# Fitting a minibinder to a phage tail assembly protein

How can a binder cover a greasy patch while accommodating the charged and polar side chains around it? This largely helical site on a phage tail assembly protein from Pseudomonadota poses that problem to a 79-residue minibinder. All structures and binding outcomes here are computed, and none has been measured.

Target sequence: MESHMQEHTWLRQQGDNVTITLSRPESFNGVKTNQLQLRAPTVRDMRGAQKLHPNDAEDRELALFASLAQVAPSDLEQLKLSDYHRLQEGYFRLVSDAGAEPTPVADTGAPAGE

Starting binder: EEEEEEEEALENLSEEDRKYYRKMKKFYEENKERLIKKLNKKMASNDDDDDDDEEIELLMLVLQDLIEAFRAMLQRFLQ

A model of the two together, with the target as the first chain:
Amino acid sequence: MESHMQEHTWLRQQGDNVTITLSRPESFNGVKTNQLQLRAPTVRDMRGAQKLHPNDAEDRELALFASLAQVAPSDLEQLKLSDYHRLQEGYFRLVSDAGAEPTPVADTGAPAGE
Amino acid sequence: EEEEEEEEALENLSEEDRKYYRKMKKFYEENKERLIKKLNKKMASNDDDDDDDEEIELLMLVLQDLIEAFRAMLQRFLQ
Repeated sequence: MESHMQEHTWLRQQGDNVTITLSRPESFNGVKTNQLQLRAPTVRDMRGAQKLHPNDAEDRELALFASLAQVAPSDLEQLKLSDYHRLQEGYFRLVSDAGAEPTPVADTGAPAGE
Repeated sequence: EEEEEEEEALENLSEEDRKYYRKMKKFYEENKERLIKKLNKKMASNDDDDDDDEEIELLMLVLQDLIEAFRAMLQRFLQ
């Protein structure tokens, strides 16, 4: 029985970005793909999302993720909840540096294109 | 206390909803701990580095949003 280590095959962190593989392809900006890339948020990103949705934390998060992934918020509304949760995991990894703080294997982030 | 009331409310949910709630609660609490730990570490450095000040503000904003999002999720599942 494996310990609940959350080694996610669908999550790849590359410096200030994470790539999330979705469980199925979805349409983003008119392009069908099963991958989204999130960049690390900045204070400007957080403040921008707060201005858009000052009283709705869920809509604020949606707008923030859409900005970080450069997609429309409506594109994210179509996601399965499990795929949306994958985005949340990647986002919190970027913010907390939980997996990025010098784990010694940063080289594995190479773009081998395999 | 509040934990006991949470447990009773959870029993009113379907098994699928209860599993999802517990997974999300664990997810939010673990990330909250990571953010608080990182925030405390940055504040304890007490260095006048401008980059540290901006990162502290970012962490505070993210932590605030995480707490609000968790609370909103609780309201939807436990109302």

Each trial alters the working design, meaning the best binder so far.

## Arginine in place of Met24 and Lys41

Say we engineer both arginines into the binder: gain, loss, or no real change? A large predicted gain, and both enter the working design.

On binder helix 2, Arg24 keeps methionine's contact with target His85 and adds a hydrogen bond to target Gln88. Binder Tyr20 now engages target His85 too, and binder Lys38 meets target Ser96. Position 41 makes no lasting contact either way, so Arg24 is the likelier contributor.

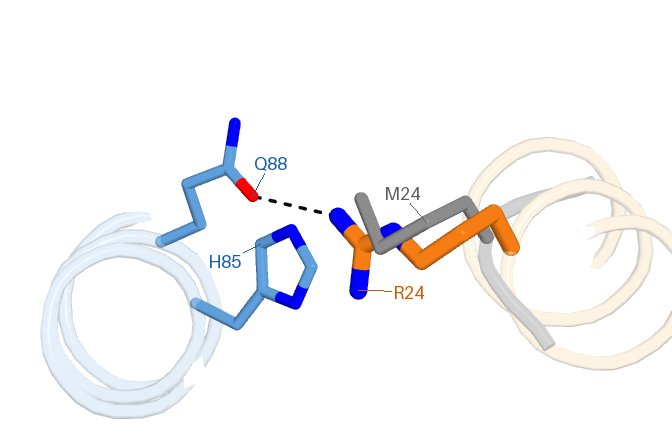
Arginine in place of Met24 beside target His85 and Gln88, with the old side chain gray, the new orange and the target blue. Dashes in these pictures mark polar contacts in a single prediction; some don't hold up in repeat predictions, and the text doesn't count them.

## Threonine in place of Arg24, methionine in place of Lys38

Can this variant out-bind the working design? No, it is predicted to fall far short.

No reliable binding arrangement emerges. Threonine is probably too short to reach target Gln88, and methionine cannot supply Lys38's hydrogen bond to the backbone of target Val95.

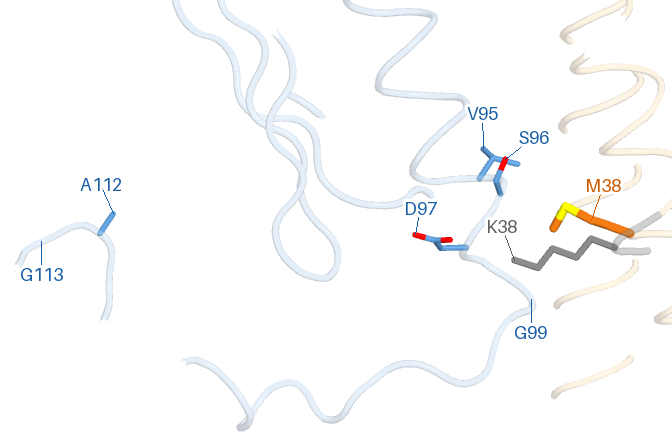
Methionine in place of Lys38, near target Val95 and Ser96.

## Lysine in place of Arg24, asparagine in place of Leu58

Should we worry about what these substitutions do to binding? Yes, it is predicted to worsen greatly.

The binder's placement becomes uncertain. Leu58, on helix 3, nestles against target Pro41, Thr42, Val43 and Met46, a mostly nonpolar surface that may suit asparagine poorly. Lysine keeps arginine's charge but not its hydrogen-bonding geometry.

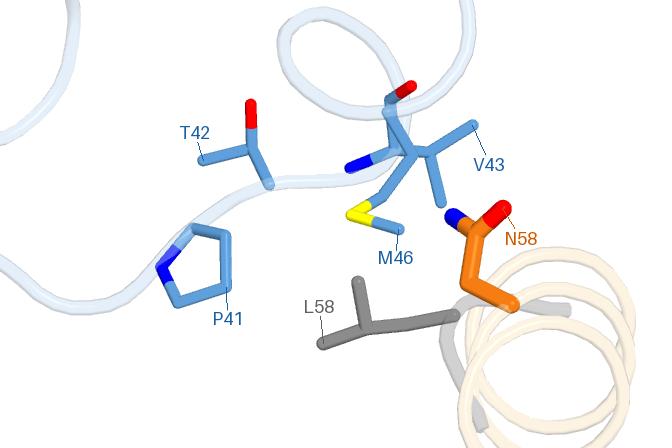
Asparagine in place of Leu58, overlaid on the earlier pose beside target Pro41, Thr42, Val43 and Met46.

## Proline in place of Ser14, aspartate in place of Glu68

With Pro14 and Asp68, does binding rise, fall or hold? It is predicted to hold, and neither is adopted.

Loop position 14 has no steady target partner before or after. On helix 3, the shorter aspartate preserves the salt bridge to target Arg60.

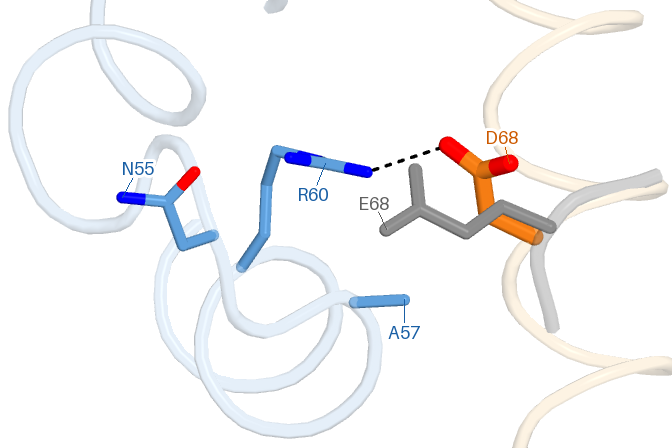
Aspartate in place of Glu68, near target Ala57 and Arg60.

## Methionine in place of Arg24, phenylalanine in place of Met73

Can this pair beat the working design? No, predicted binding is weaker.

Met24 still rests on target His85 but loses the hydrogen bond to target Gln88. Neither residue at binder position 73 makes steady contact, which suggests the lost bond matters.

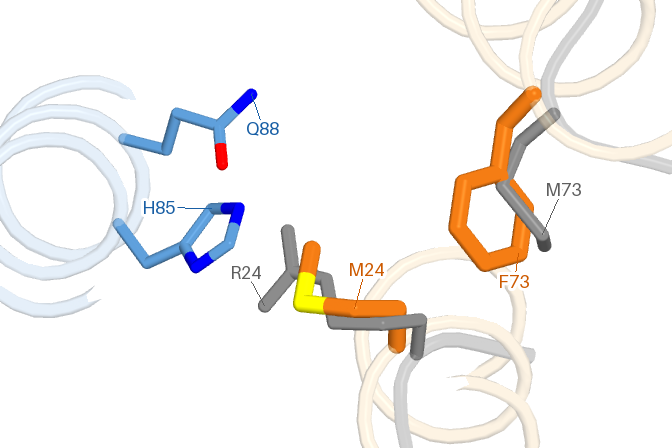
Methionine in place of Arg24 and phenylalanine in place of Met73, with target His85 and Gln88.

## Tryptophan in place of Leu35, methionine in place of Val62

Are these substitutions cause for concern? Yes, binding is expected to suffer badly.

Binder Leu35 and Val62 converge from helices 2 and 3 on target Phe92 and Val95. The variant finds no convincing fit, perhaps because larger side chains crowd this patch.

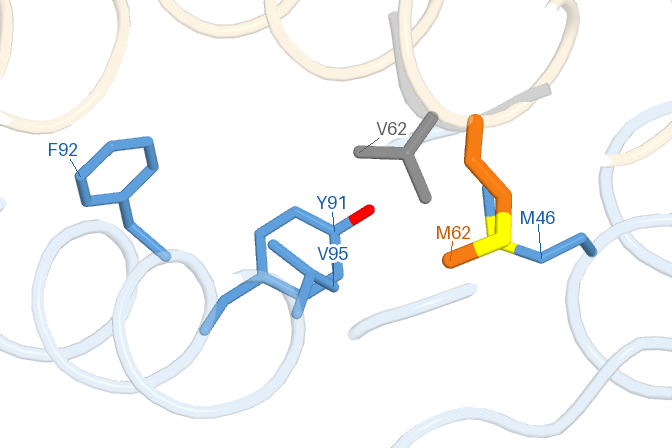
Methionine in place of Val62, among target Met46, Tyr91, Phe92 and Val95.

## Glutamate in place of Leu35, glycine in place of Ala69

Say we introduce Glu35 and Gly69: gain, loss, or neither? A large predicted loss.

The complex cannot be modelled with confidence. Glutamate would bring charge onto leucine's hydrophobic patch. Binder Ala69 only grazes target Ala57, but glycine could loosen helix 3.

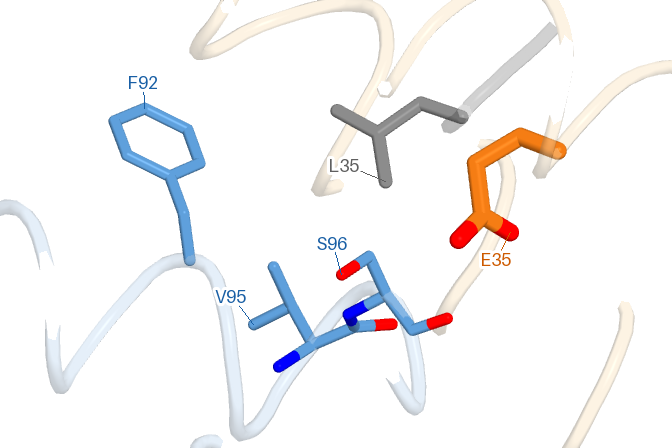
Glutamate in place of Leu35, overlaid on the earlier pose beside target Phe92, Val95 and Ser96.

## Phenylalanine in place of Asn31, histidine in place of Arg34

Could this variant bind more tightly? No, it is predicted to fall short.

On helix 2, Phe31 extends asparagine's contact with target Phe92 to Tyr91 and Val95. His34 leans on target Phe92 and Ser96, whereas arginine only brushed the target. However, binder Leu35 loses its packing, suggesting that the new rings displace it.

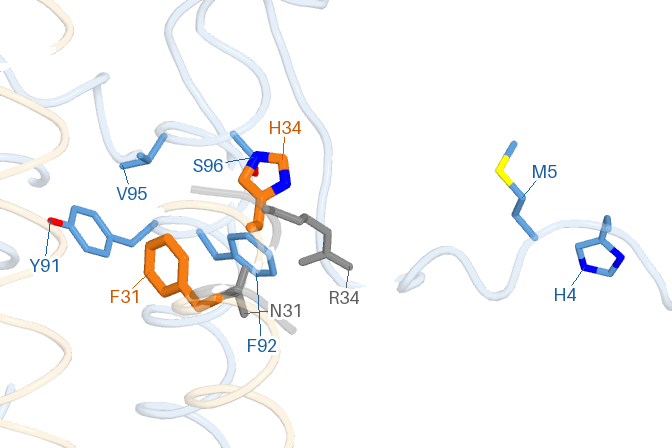
Phenylalanine in place of Asn31 and histidine in place of Arg34, near target Tyr91, Phe92, Val95 and Ser96.

## Phenylalanine in place of Leu35, glutamine in place of Glu55

Might these substitutions damage binding? Yes, predicted binding is far weaker.

No dependable pose results. Binder Glu55 has no regular target contact, so suspicion falls on the rigid ring replacing leucine against target Phe92, Val95 and Ser96.

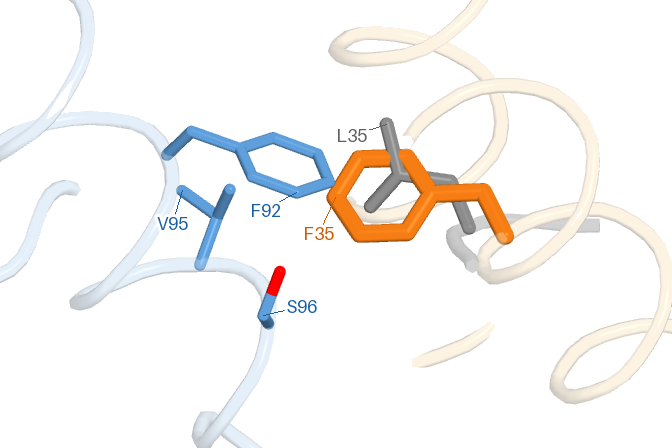
Phenylalanine in place of Leu35, beside target Phe92, Val95 and Ser96.

## Leucine in place of Asn31, isoleucine in place of Val62

Do Leu31 and Ile62 bring gain, loss, or no real change? A large computed loss.

Both original side chains touch target Phe92, and the variant cannot be placed reliably. Leucine removes a polar group and isoleucine adds bulk, but the contacts do not settle the cause.

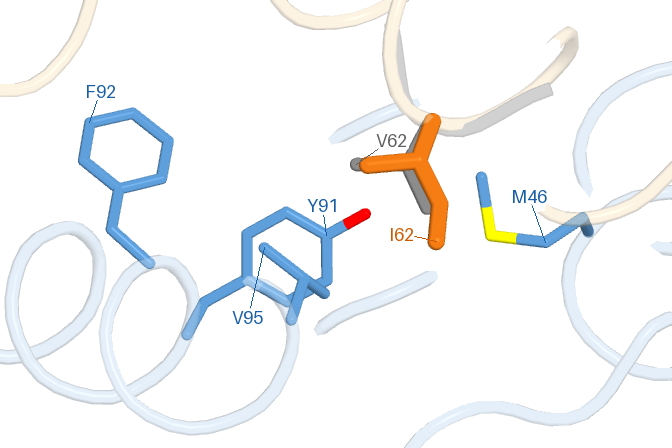
Isoleucine in place of Val62, among target Met46, Tyr91, Phe92 and Val95.

## Tryptophan in place of Leu35, glutamate in place of Asp65

Can this combination out-bind the working design? No, it is predicted to trail far behind.

The fit is again uncertain. Glutamate retains the charge that pairs binder Asp65 with target Arg60, so tryptophan's bulk seems the likelier problem.

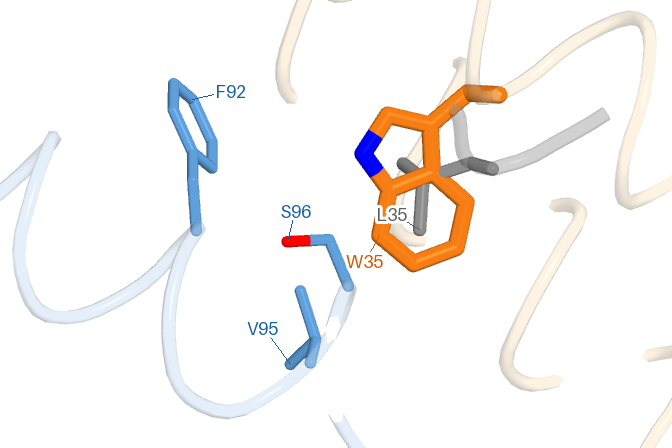
Tryptophan in place of Leu35, beside target Phe92, Val95 and Ser96.

## Asparagine in place of Asp65, valine in place of Ala69

Should we worry that this pair might wreck binding? No, it is predicted to enhance it, and both join the working design.

On helix 3, Asn65 trades the salt bridge with target Arg60 for a hydrogen bond. Val69 settles against target Ala57 and Glu61, where alanine hardly made contact, and binder Ala72 now meets target Glu58. Fuller packing may explain the gain, though neither substitution is tested alone.

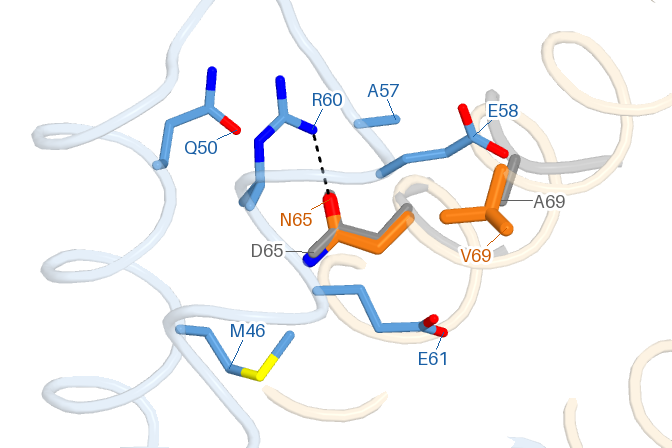
Asparagine in place of Asp65 and valine in place of Ala69, near target Ala57, Glu58, Arg60 and Glu61.

## Isoleucine in place of Val62, aspartate in place of Glu68

Say we install Ile62 and Asp68: gain, loss, or neither? No real change is predicted, so the working design stands.

Asp68 keeps the salt bridge to target Arg60. Ile62 holds target Met46 and Val95 but loses Tyr91, and binder Leu58 sheds some packing. This tolerance hints that Leu31 drove the earlier loss with isoleucine, although the working design has since changed.

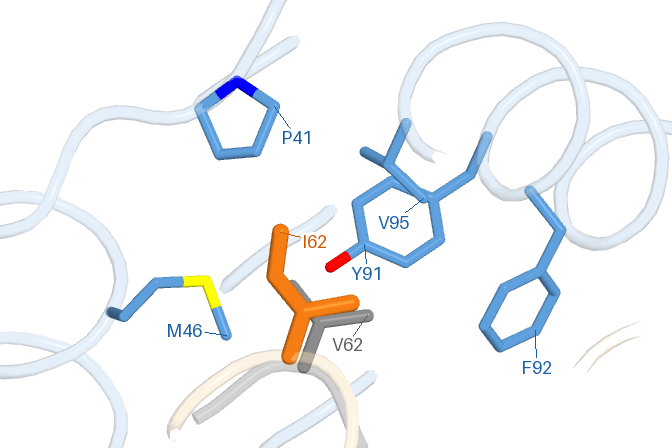
Isoleucine in place of Val62, near target Pro41, Met46, Tyr91 and Val95.

## Alanine in place of Asp53, aspartate in place of Glu68

Can this variant overtake the working design? No, it ties in predicted binding and is set aside.

Binder position 53, on helix 3, has no lasting target partner either way, and Asp68 again pairs with target Arg60.

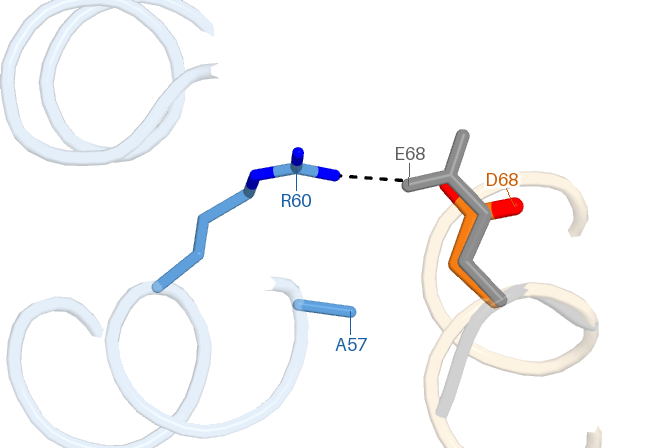
Aspartate in place of Glu68, beside target Ala57 and Arg60.

## Isoleucine in place of Val62, phenylalanine in place of Met73

Is binding at risk from these substitutions? No, they are predicted to leave it about the same, and neither is kept.

Ile62 again gives up target Tyr91, while Phe73, like methionine, only skims target Glu58. Small contact gains and losses elsewhere may offset each other.

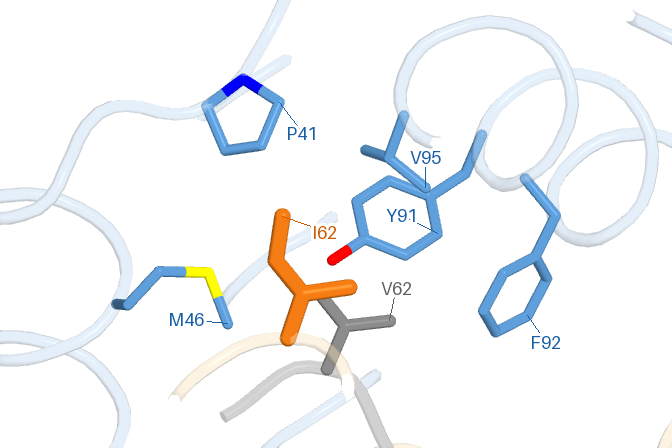
Isoleucine in place of Val62, with target Met46, Tyr91, Phe92 and Val95.

## Tyrosine in place of Arg34, lysine in place of Glu68

With Tyr34 and Lys68, does binding rise, fall or hold? It is predicted to fall sharply.

Tyr34 gains a hydrogen bond to the backbone of target Ser96, but Lys68 puts positive charge beside target Arg60, where glutamate made a salt bridge. The binder shifts, and its Leu35 and Leu58 lose contacts. Charge repulsion is a plausible cause.

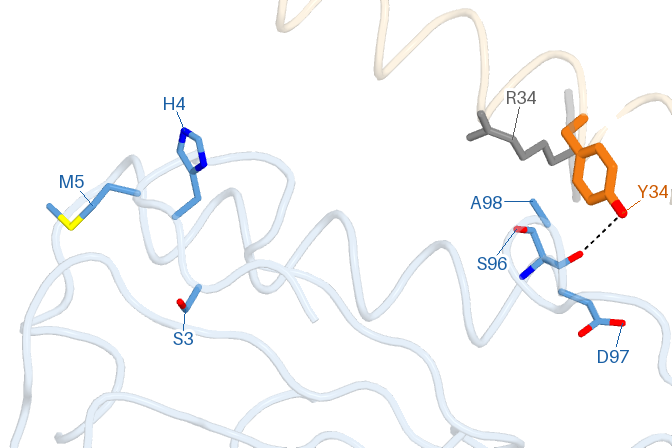
Tyrosine in place of Arg34, near target Ser96 and Asp97.

## What this target wants from a binder

The best design carries Arg24, Arg41, Asn65 and Val69. Its interface is confidently modelled, and it is predicted to bind far better than the starting binder.

Final binder: EEEEEEEEALENLSEEDRKYYRKRKKFYEENKERLIKKLNRKMASNDDDDDDDEEIELLMLVLQNLIEVFRAMLQRFLQ

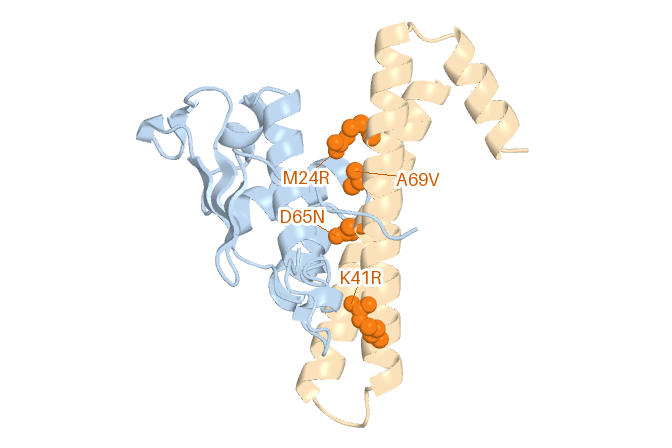
The final complex, with the target pale blue, the binder pale orange and the substituted side chains as orange spheres.

At the center, the predictions favor moderately sized aliphatic side chains: binder Leu35, Leu58 and Val62 together cover target Val43, Met46, Phe92 and Val95, with isoleucine tolerated at 62. Binder Phe27, Asn31 and Leu66 also rest on target Phe92.

Around that patch, they favor hydrogen bonds from binder Tyr20 to target His85, from binder Arg24 and Tyr28 to target Gln88, and from binder Lys38 to the target backbone. Along helix 3, they favor Asn65 together with Val69, and either acid at 68 facing target Arg60. Binder Glu57 and Arg76, never varied, form salt bridges with target Arg47 and Glu58.

Although substitutions always come in pairs here, the predictions argue against replacing Arg24, placing rings or charge at 35, enlarging 31, making 58 polar, or putting positive charge at 68.